Mutating a nanobody against an McjB domain protein

The target is the microcin J25-processing protein McjB C-terminal domain-containing protein of Sandaracinus amylolyticus, or possibly one domain of it: MRYVALRIELAHRYRSDPLDALLTSLDGSSRRVPATREDVAEAIRLGERVARHWPVGSDTCLFRALARYALLHEAGHAPRFVMGIDEDDVAKGHAWVELAGVPFLEPRSPRFRRTLEHPPRA

The binder starts as this nanobody (VHH): QVQLQESGGGLVQAGGSLRLSCAASGYTHHIYLMGWYRQAPGKEREFVAAITFSGITFYADSVKGRFTISRDNAKNTVYLQMNSLKPEDTAVYYCAAINPGNFGAHYWGQGTQVTVSS

In silico complex, binder last:
């Protein structure tokens, strides 16, 4: 399954690459698997369910967001990767993906001060 | 691993200024934020200030307007300019490399003493 393979690859790549370089490399990927937003969402939901029950590396918001970004990009959408931190406790943070400014597959809108966006704002 | 080396602490009169420095070395490419915490005798360690690699800053309410955090990315070094110091700023100041949430390990310096006398 593409989702699980991607999560393994991302975990491996993250050990060697800075986050901005990793995101840039995902933009340059030639892998193209056109799919509707809803089809991608269903594949991600299934893959994330599998990842929660599989003892394979970290199941963190960072790696979930990276995988969502990569799959949306491969499917022909224009995702934005976002990180933010809590202004009262900078050790608390979240990573997520947006499509057209709307959080994708987030149970509620993230309320964090944004500290990184990819692609960068023009 | 990451090593953090603090400098710049000392004794200063109330109303005075100090500038703390923290240089990061080792495996630094996953350090997202660097910043400062402090711990006064008998109190819990508290957040002071942090800065991202992109220059976005965070301050505790107790230091806003008096302290300024900055960074030199080429040297992997952050600075804390502390102005208008008060006796309640007396603490050991710890440099920290911060990866929010579950992104990676937090790293701490050994601490540098700042003492503000009246």
């Amino acid at each position: 399954m593409r989702y699980v393979a991607l999560r393994i690859e991302l975990a491996h790549r993250y050990r060697s690459d800075p986050l901005d370089a990793l995101l840039t490399s995902l933009d340059g990927s030639s892998r193209r698997v056109p799919a509707t937003r809803e089809d991608v969402a269903e594949a991600i939901r299934l893959g994330e369910r599998v990842a929660r029950h599989w003892p394979v590396g970290s199941d963190t918001c960072l790696f979930r967001a990276l995988a969502r970004y990569a799959l949306l990009h491969e499917a022909g959408h224009a995702p934005r990767f976002v990180m933010g931190i809590d202004e009262d406790d900078v050790a608390k943070g979240h990573a997520w993906v947006e499509l057209a400014g709307v959080p994708f597959l987030e149970p509620r809108s993230p309320r964090f001060r944004r500290t990184l966006e990819h692609p960068p704002r023009a | 691993q990451v090593q953090l080396q603090e400098s710049g602490g000392g004794l200063v009169q109330a109303g005075g200024s100090l500038r703390l420095s923290c240089a990061a070395s080792g495996y630094t490419h996953h350090i997202y934020l660097m910043g400062w915490y402090r711990q006064a005798p008998g109190k819990e360690r508290e957040f002071v200030a942090a800065i991202t690699f992109s220059g976005i800053t965070f301050y505790a309410d107790s230091v806003k307007g008096r302290f300024t955090i900055s960074r030199d990315n080429a040297k992997n070094t952050v600075y804390l300019q502390m102005n208008s110091l008060k006796p309640e700023d007396t603490a050991v100041y710890y440099c920290a490399a911060i990866n929010p949430g579950n992104f990676g390990a937090h790293y701490w310096g050994q601490g540098t003493q700042v003492t503000v006398s009246s």

The target's site combines strands (M83 to I85, G93, H94, R113 to L116), helices (including Y14, L19 and F63) and loops (including T60, V90 and A91). It offers both nonpolar side chains and backbone available for hydrogen bonds. The nanobody meets it mainly through three loops, CDR1, CDR2 and CDR3.

Numbering runs sequentially along each chain and follows no antibody scheme. All structures and outcomes here come from computation, not from experiment. Each trial mutates the working design, meaning the best binder so far, and is compared with it.

1. What do F58L in CDR2 and G101A and A105I in CDR3 do together? Result: the variant ranks higher and becomes the working design. Binder A101 rests against target Y14 and F63, and its backbone hydrogen-bonds to target T60. Binder I105 reaches target A91, while the smaller L58 keeps only target I85 and R113 of its former partners. The added nonpolar contact in CDR3 may explain the gain, but no mutation is tested alone.

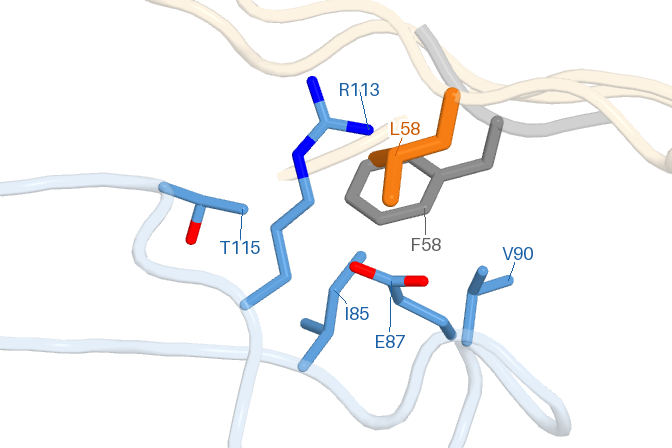
F58L near target I85, E87, V90, R113 and T115, with the old side chain gray, the new one orange and target residues blue. Each close-up shows one of several predicted models, with close polar atoms joined by dashes; some don't hold up in repeat predictions, and the text doesn't count them.

2. What if L58F and A101G reverse two of those mutations, alongside P100A? Result: the rank is about the same, and the working design stays. Binder F58 regains target V90 and T115, while A100 only grazes the site. Binder G101 loses the methyl group's packing but makes backbone hydrogen bonds to target Y14 and T60. These gains and losses may cancel.

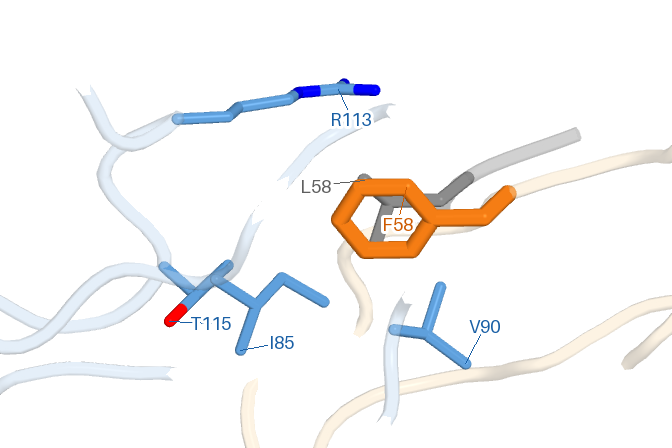
L58F beside target I85, V90, R113 and T115.

3. How do H30F and Y32L in CDR1 fare with I105L? Result: the calculation strongly disfavors them, and they are dropped. No reliable bound structure emerges. In the working design, H30 hydrogen-bonds to the backbone of target Y14, and Y32 to target T115. Neither replacement side chain can make such a bond, which is a plausible cause.

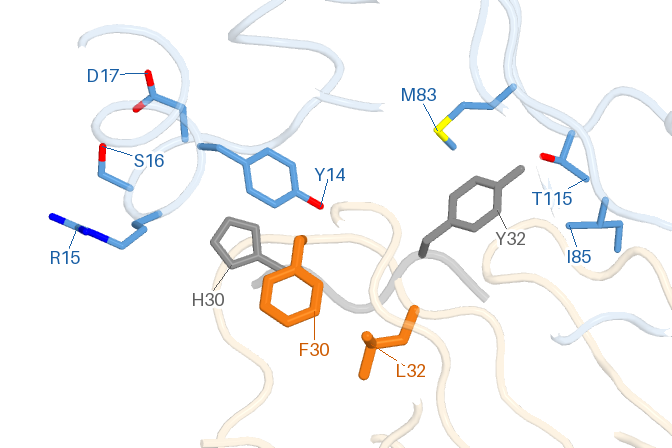
Y32L and H30F with target residues including Y14, R15, M83 and T115.

4. What follows from L33F, I56T and I98V, one in each loop? Result: this variant ranks lower and is set aside. The larger binder F33 trades target V90 for M83, I85 and T115. Binder T56 scarcely reaches target T115, V98 loses target V90, and binder Y32 loses its hydrogen bond to target T115. The new ring may disturb its neighbor while the shorter side chains give up packing.

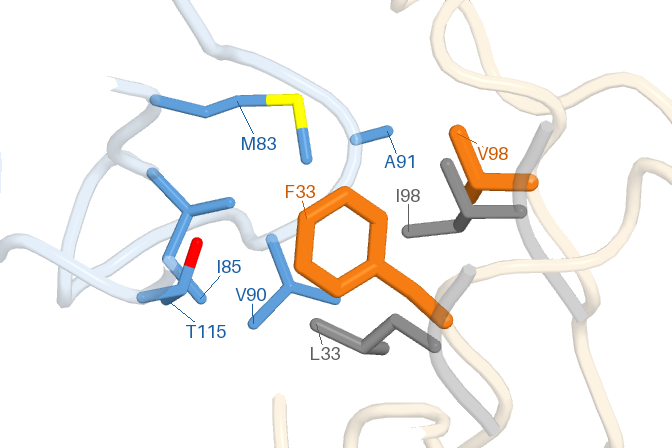
L33F and I98V among target M83, I85, V90, A91 and T115.

5. What happens with T52V and P100M? Result: the calculation favors the pair, and both enter the working design. Binder V52 lies against target T115 as threonine does, and the long, flexible M100 contacts target L19 in place of M83. Binder Y32 gains a hydrogen bond to the backbone of target G84, and binder F53 meets target M83 and L116. These gains seem to outweigh hydrogen bonds lost at binder T57 and N99, though either mutation could be responsible.

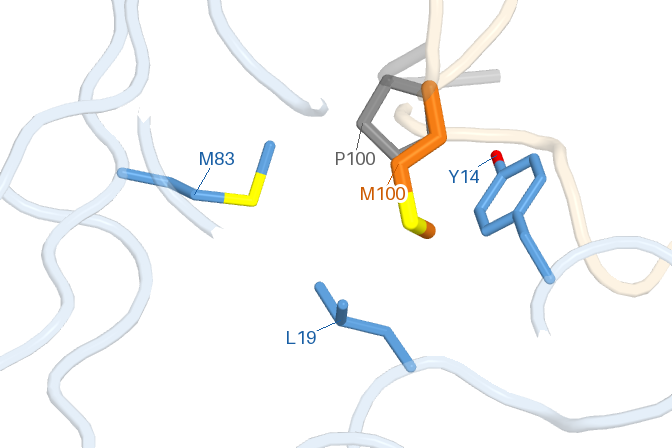
P100M near target Y14, L19 and M83.

6. What does L58F do alone? Result: the ranking hardly moves, so L58 stays. Both side chains cover target I85 and V90, and the ring adds target R113. Either hydrophobic residue appears sufficient for this patch.

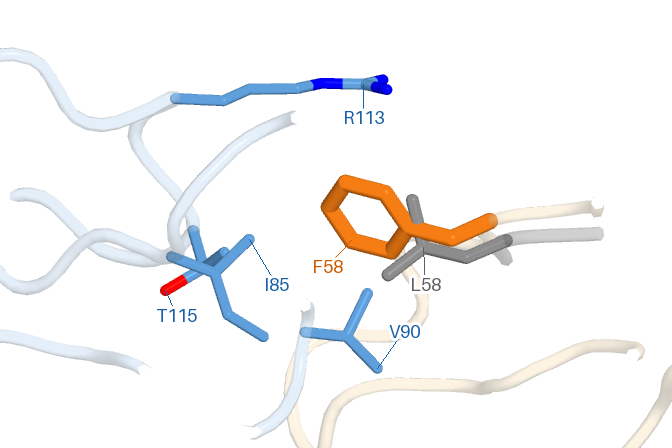
L58F with target I85, V90, R113 and T115.

7. How does the design respond to S54R in CDR2 and F103H in CDR3? Result: it ranks far lower, and neither is kept. Binder R54 forms a salt bridge with target D20 and touches L116, but gives up serine's hydrogen bond to the backbone of target T115. Binder H103 sits by target T60, away from phenylalanine's partners M83, G93 and H94, and binder M100 leaves target L19. The new charge pair apparently cannot make up for this rearrangement.

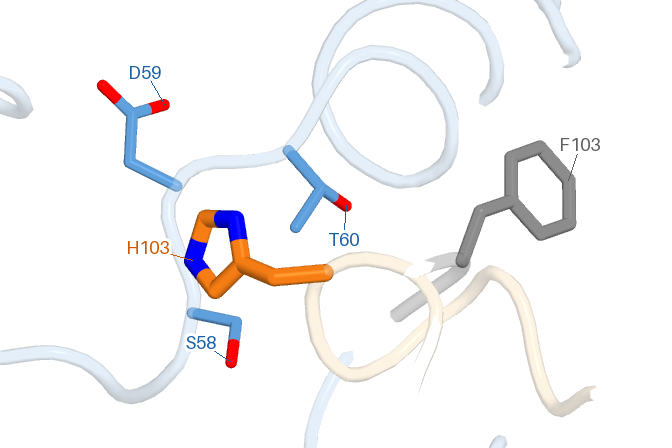
F103H near target S58, D59 and T60, with the old binder laid onto the new pose.

8. What comes of Y27D, I56Q and T57W? Result: the calculation has no clear preference, and the working design stands. Binder D27 loses tyrosine's hydrogen bond to the backbone of target R15, while Q56 adds one to that of target R114 and still touches T115. Binder W57, like threonine, only brushes target R113. One bond may be substituting for the other.

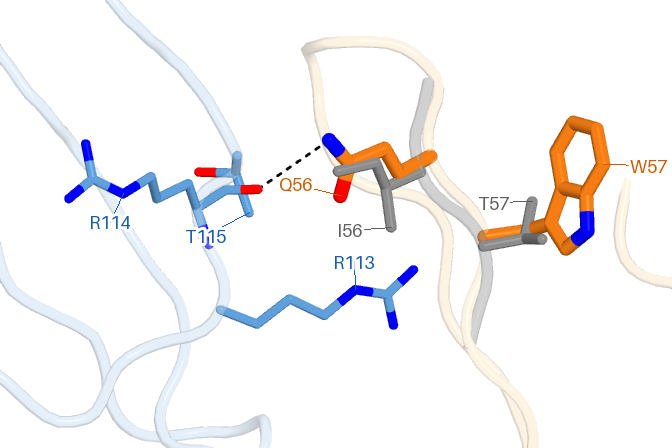
I56Q and T57W beside target R113, R114 and T115.

9. What about L33G, I56K and L58I? Result: this set is heavily disfavored and discarded. The binder cannot be placed with confidence, so only the old contacts offer clues. Binder L33 and L58 both lean on target V90, and I56 on target T115. Removing one side chain, charging another and reshaping the third may undo that packing.

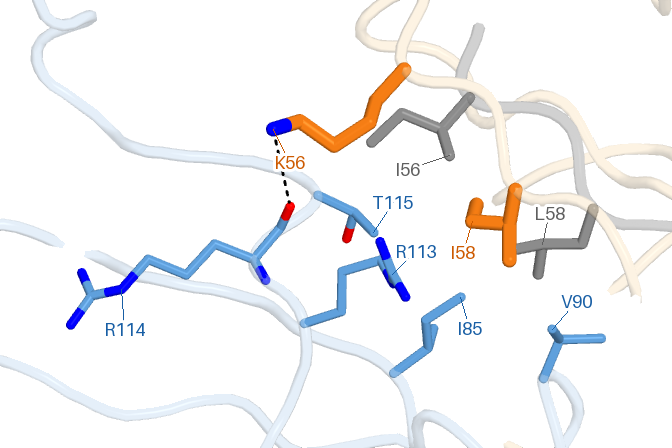
L58I and I56K near target I85, V90 and R113 to T115.

10. Where do H30Y, L33I and S54F leave the design? Result: it ranks much lower, so none is retained. Binder Y30 still touches target Y14 and F54 touches target L116, but both positions lose their hydrogen bonds to the target backbone. Binder I33 makes only glancing contact, Y32 loses its bond to target G84, and F53 leaves target M83 and L116. Aromatic bulk may be a poor exchange for those bonds.

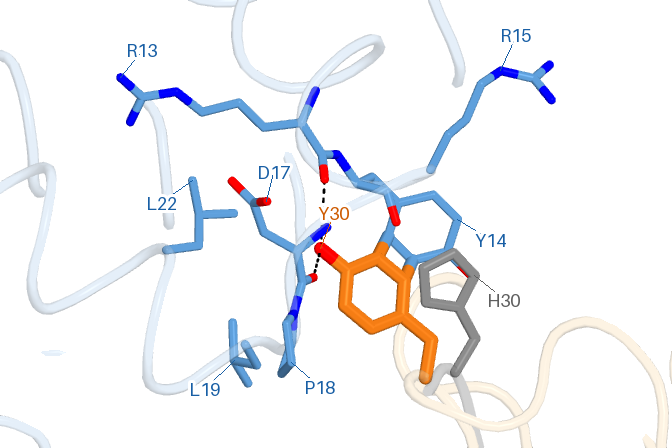
H30Y among target residues including Y14, R15, D17 and P18.

11. What is the effect of two acidic mutations in CDR1, Y27E and Y32D? Result: the pair falls far down the ranking and is rejected. There is no dependable model of the complex. Binder Y32 normally spans target M83, I85 and T115 and hydrogen-bonds to G84 and T115. A short, charged aspartate probably cannot do that job, although Y27E may also contribute.

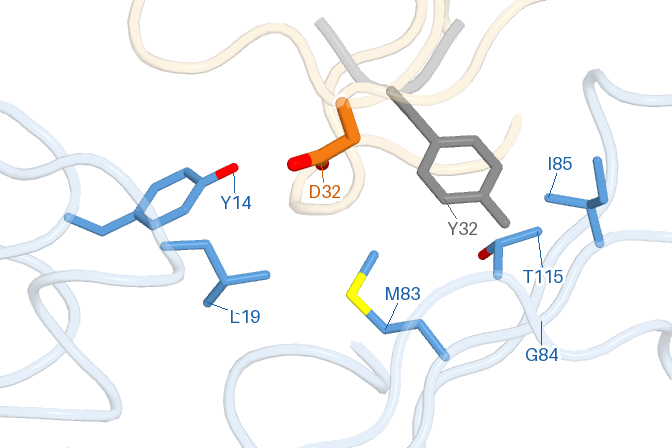
Y32D with target Y14, L19, M83, G84, I85 and T115.

12. What does S54T, the addition of one methyl group, change? Result: it is favored by the calculation and joins the working design. Binder T54 keeps the hydrogen bond to the backbone of target T115 and adds packing against L116. Elsewhere, binder F53 releases target L116 and binder H106 meets target A91. Threonine likely suits this spot because it supplies nonpolar contact without sacrificing the hydroxyl.

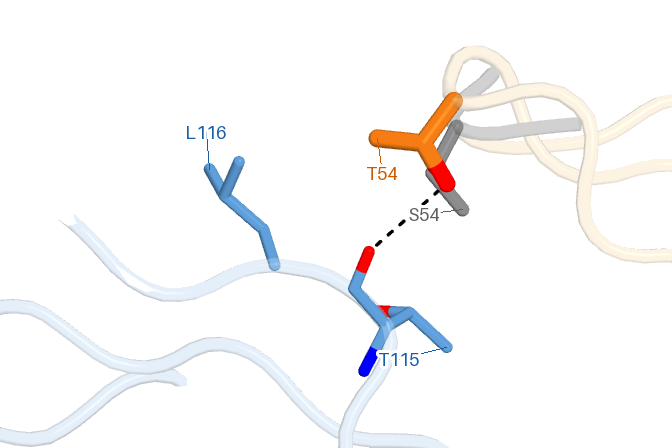
S54T beside target T115 and L116.

13. How does M34I in CDR1 fare? Result: it ranks about level, and M34 remains. Neither side chain makes lasting contact with the target. Other contacts shift, with binder Y32 gaining target I85 and binder F53 losing target M83, for example, but without evident net effect.

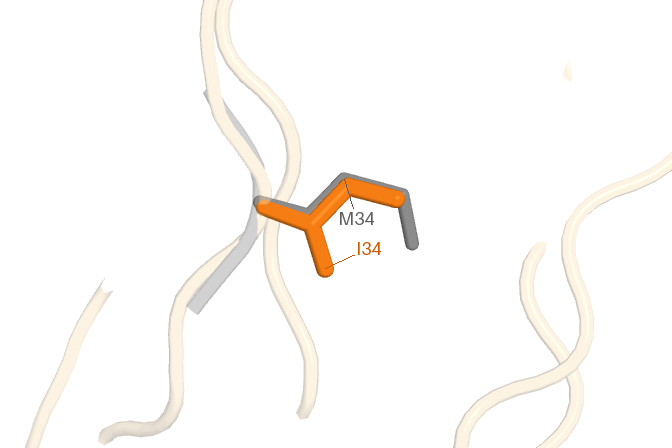
M34I, with no target residue close enough to draw.

14. What happens when G104S adds a side chain in CDR3? Result: it is neither favored nor disfavored, and G104 stays. Neither glycine nor serine engages the target steadily, which suggests that a small side chain fits here but has little to do.

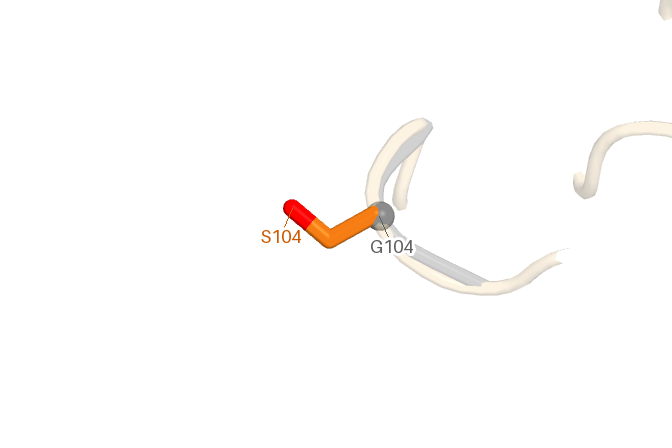
G104S, with no target residue near enough to show.

15. What do I98V, N99T and N102R do in CDR3? Result: the rank is essentially unchanged, and none is adopted. Binder V98 still touches target A91, T99 has no stable partner, and R102 only skims target T60, where asparagine packs. Nearby, binder F103 exchanges target M83 for K92. These three positions seem fairly tolerant.

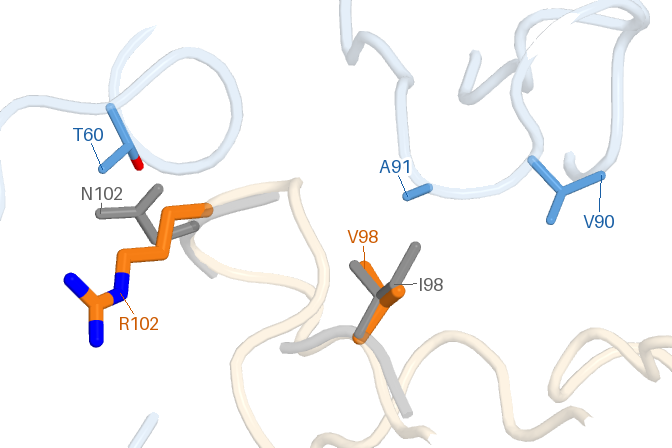
I98V and N102R near target T60, V90 and A91.

16. How do Y32S, T54S and A101R compare with the working design? Result: they rank far below it and are left out. The prediction yields no trustworthy pose. Binder S32 lacks tyrosine's reach, S54 lacks the methyl favored in trial 12, and R101 puts a long, charged chain where alanine fits against target Y14 and F63. Any of these could contribute.

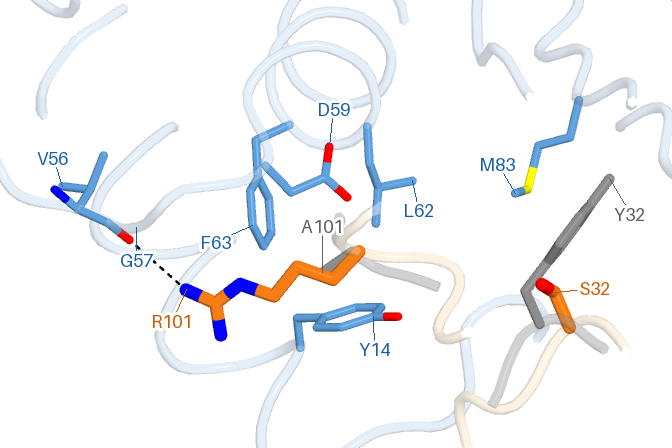
A101R and Y32S with target residues including Y14, L62, F63 and M83.

17. What does F103L do alone? Result: the calculation disfavors it, so F103 is kept. Binder L103 touches the same target residues, M83, G93 and H94, while binder N102 loses target T60 and N99 gains a hydrogen bond to target Y14. The contacts do not clearly explain the drop, though a flat ring may fit these strands better than a branched chain.

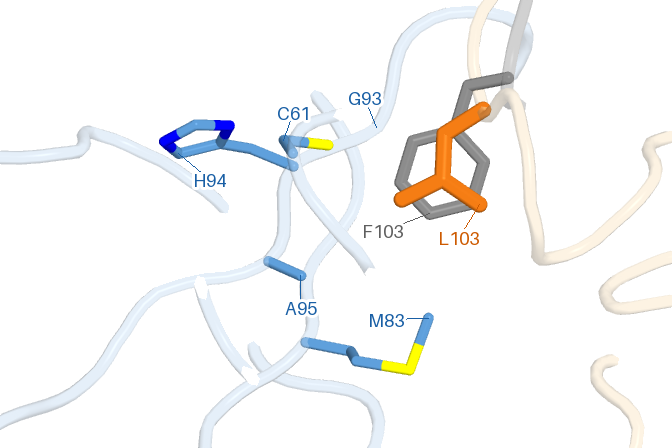
F103L among target C61, M83, G93, H94 and A95.

18. What does Y32S do by itself? Result: it ranks far lower, and Y32 stays. Binder S32 makes no persistent contact, forfeiting the packing on target M83 and T115 and the hydrogen bonds to G84 and T115. Binder F53 regains target L116, but that does not compensate. Losing this tyrosine could therefore explain much of trials 3, 11 and 16.

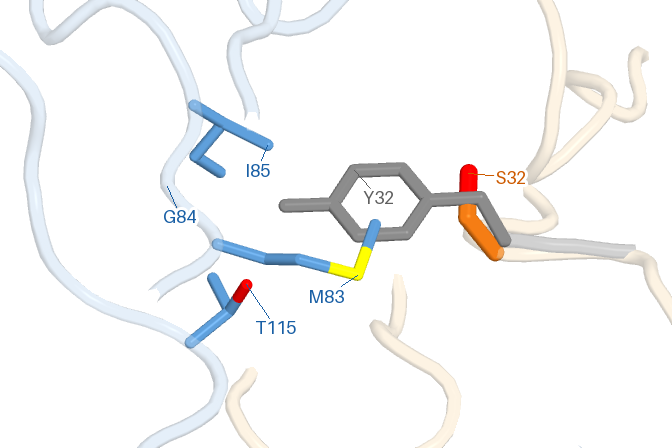
Y32S near target M83, G84, I85 and T115.

The best design overall comes from trial 12 and carries T52V, S54T, F58L, P100M, G101A and A105I. It ranks far higher than the start, and its predicted interface is moderately confident.

Its sequence is: QVQLQESGGGLVQAGGSLRLSCAASGYTHHIYLMGWYRQAPGKEREFVAAIVFTGITLYADSVKGRFTISRDNAKNTVYLQMNSLKPEDTAVYYCAAINMANFGIHYWGQGTQVTVSS

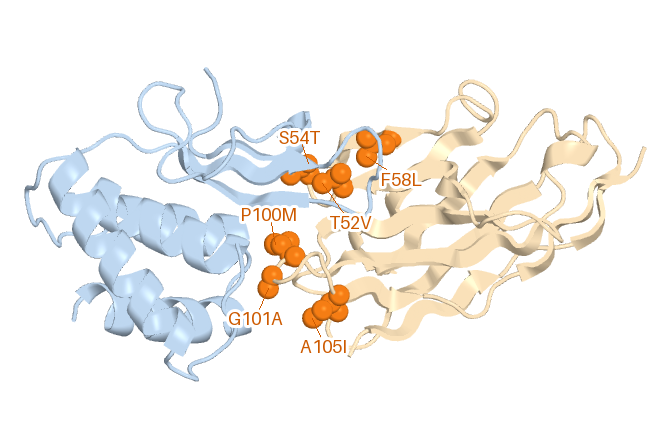
The final complex, with the target pale blue, the binder pale orange and side chains that differ from the start as orange spheres.

What does this target want from a binder? The predictions favor side chains that combine packing with hydrogen bonds to its backbone. The clearest cases are tyrosine at binder position 32, against target M83, G84 and T115, and threonine at binder position 54, against target T115 and L116. They also favor phenylalanine at binder position 103, over target M83, G93 and H94.

Evidence from combined mutations is less direct. It supports binder H30 bonding to target Y14, a small residue at binder position 101 beside target Y14 and F63, and binder V52 together with M100, which reaches target L19. Binder position 58 accepts leucine or phenylalanine over target I85 and V90.

Above all, the predictions argue against replacing binder Y32. They also disfavor leucine at binder position 103, and combinations that put histidine there, bulky residues at 54 or 101, phenylalanine or tyrosine at 30, or any tested substitute for leucine at 33.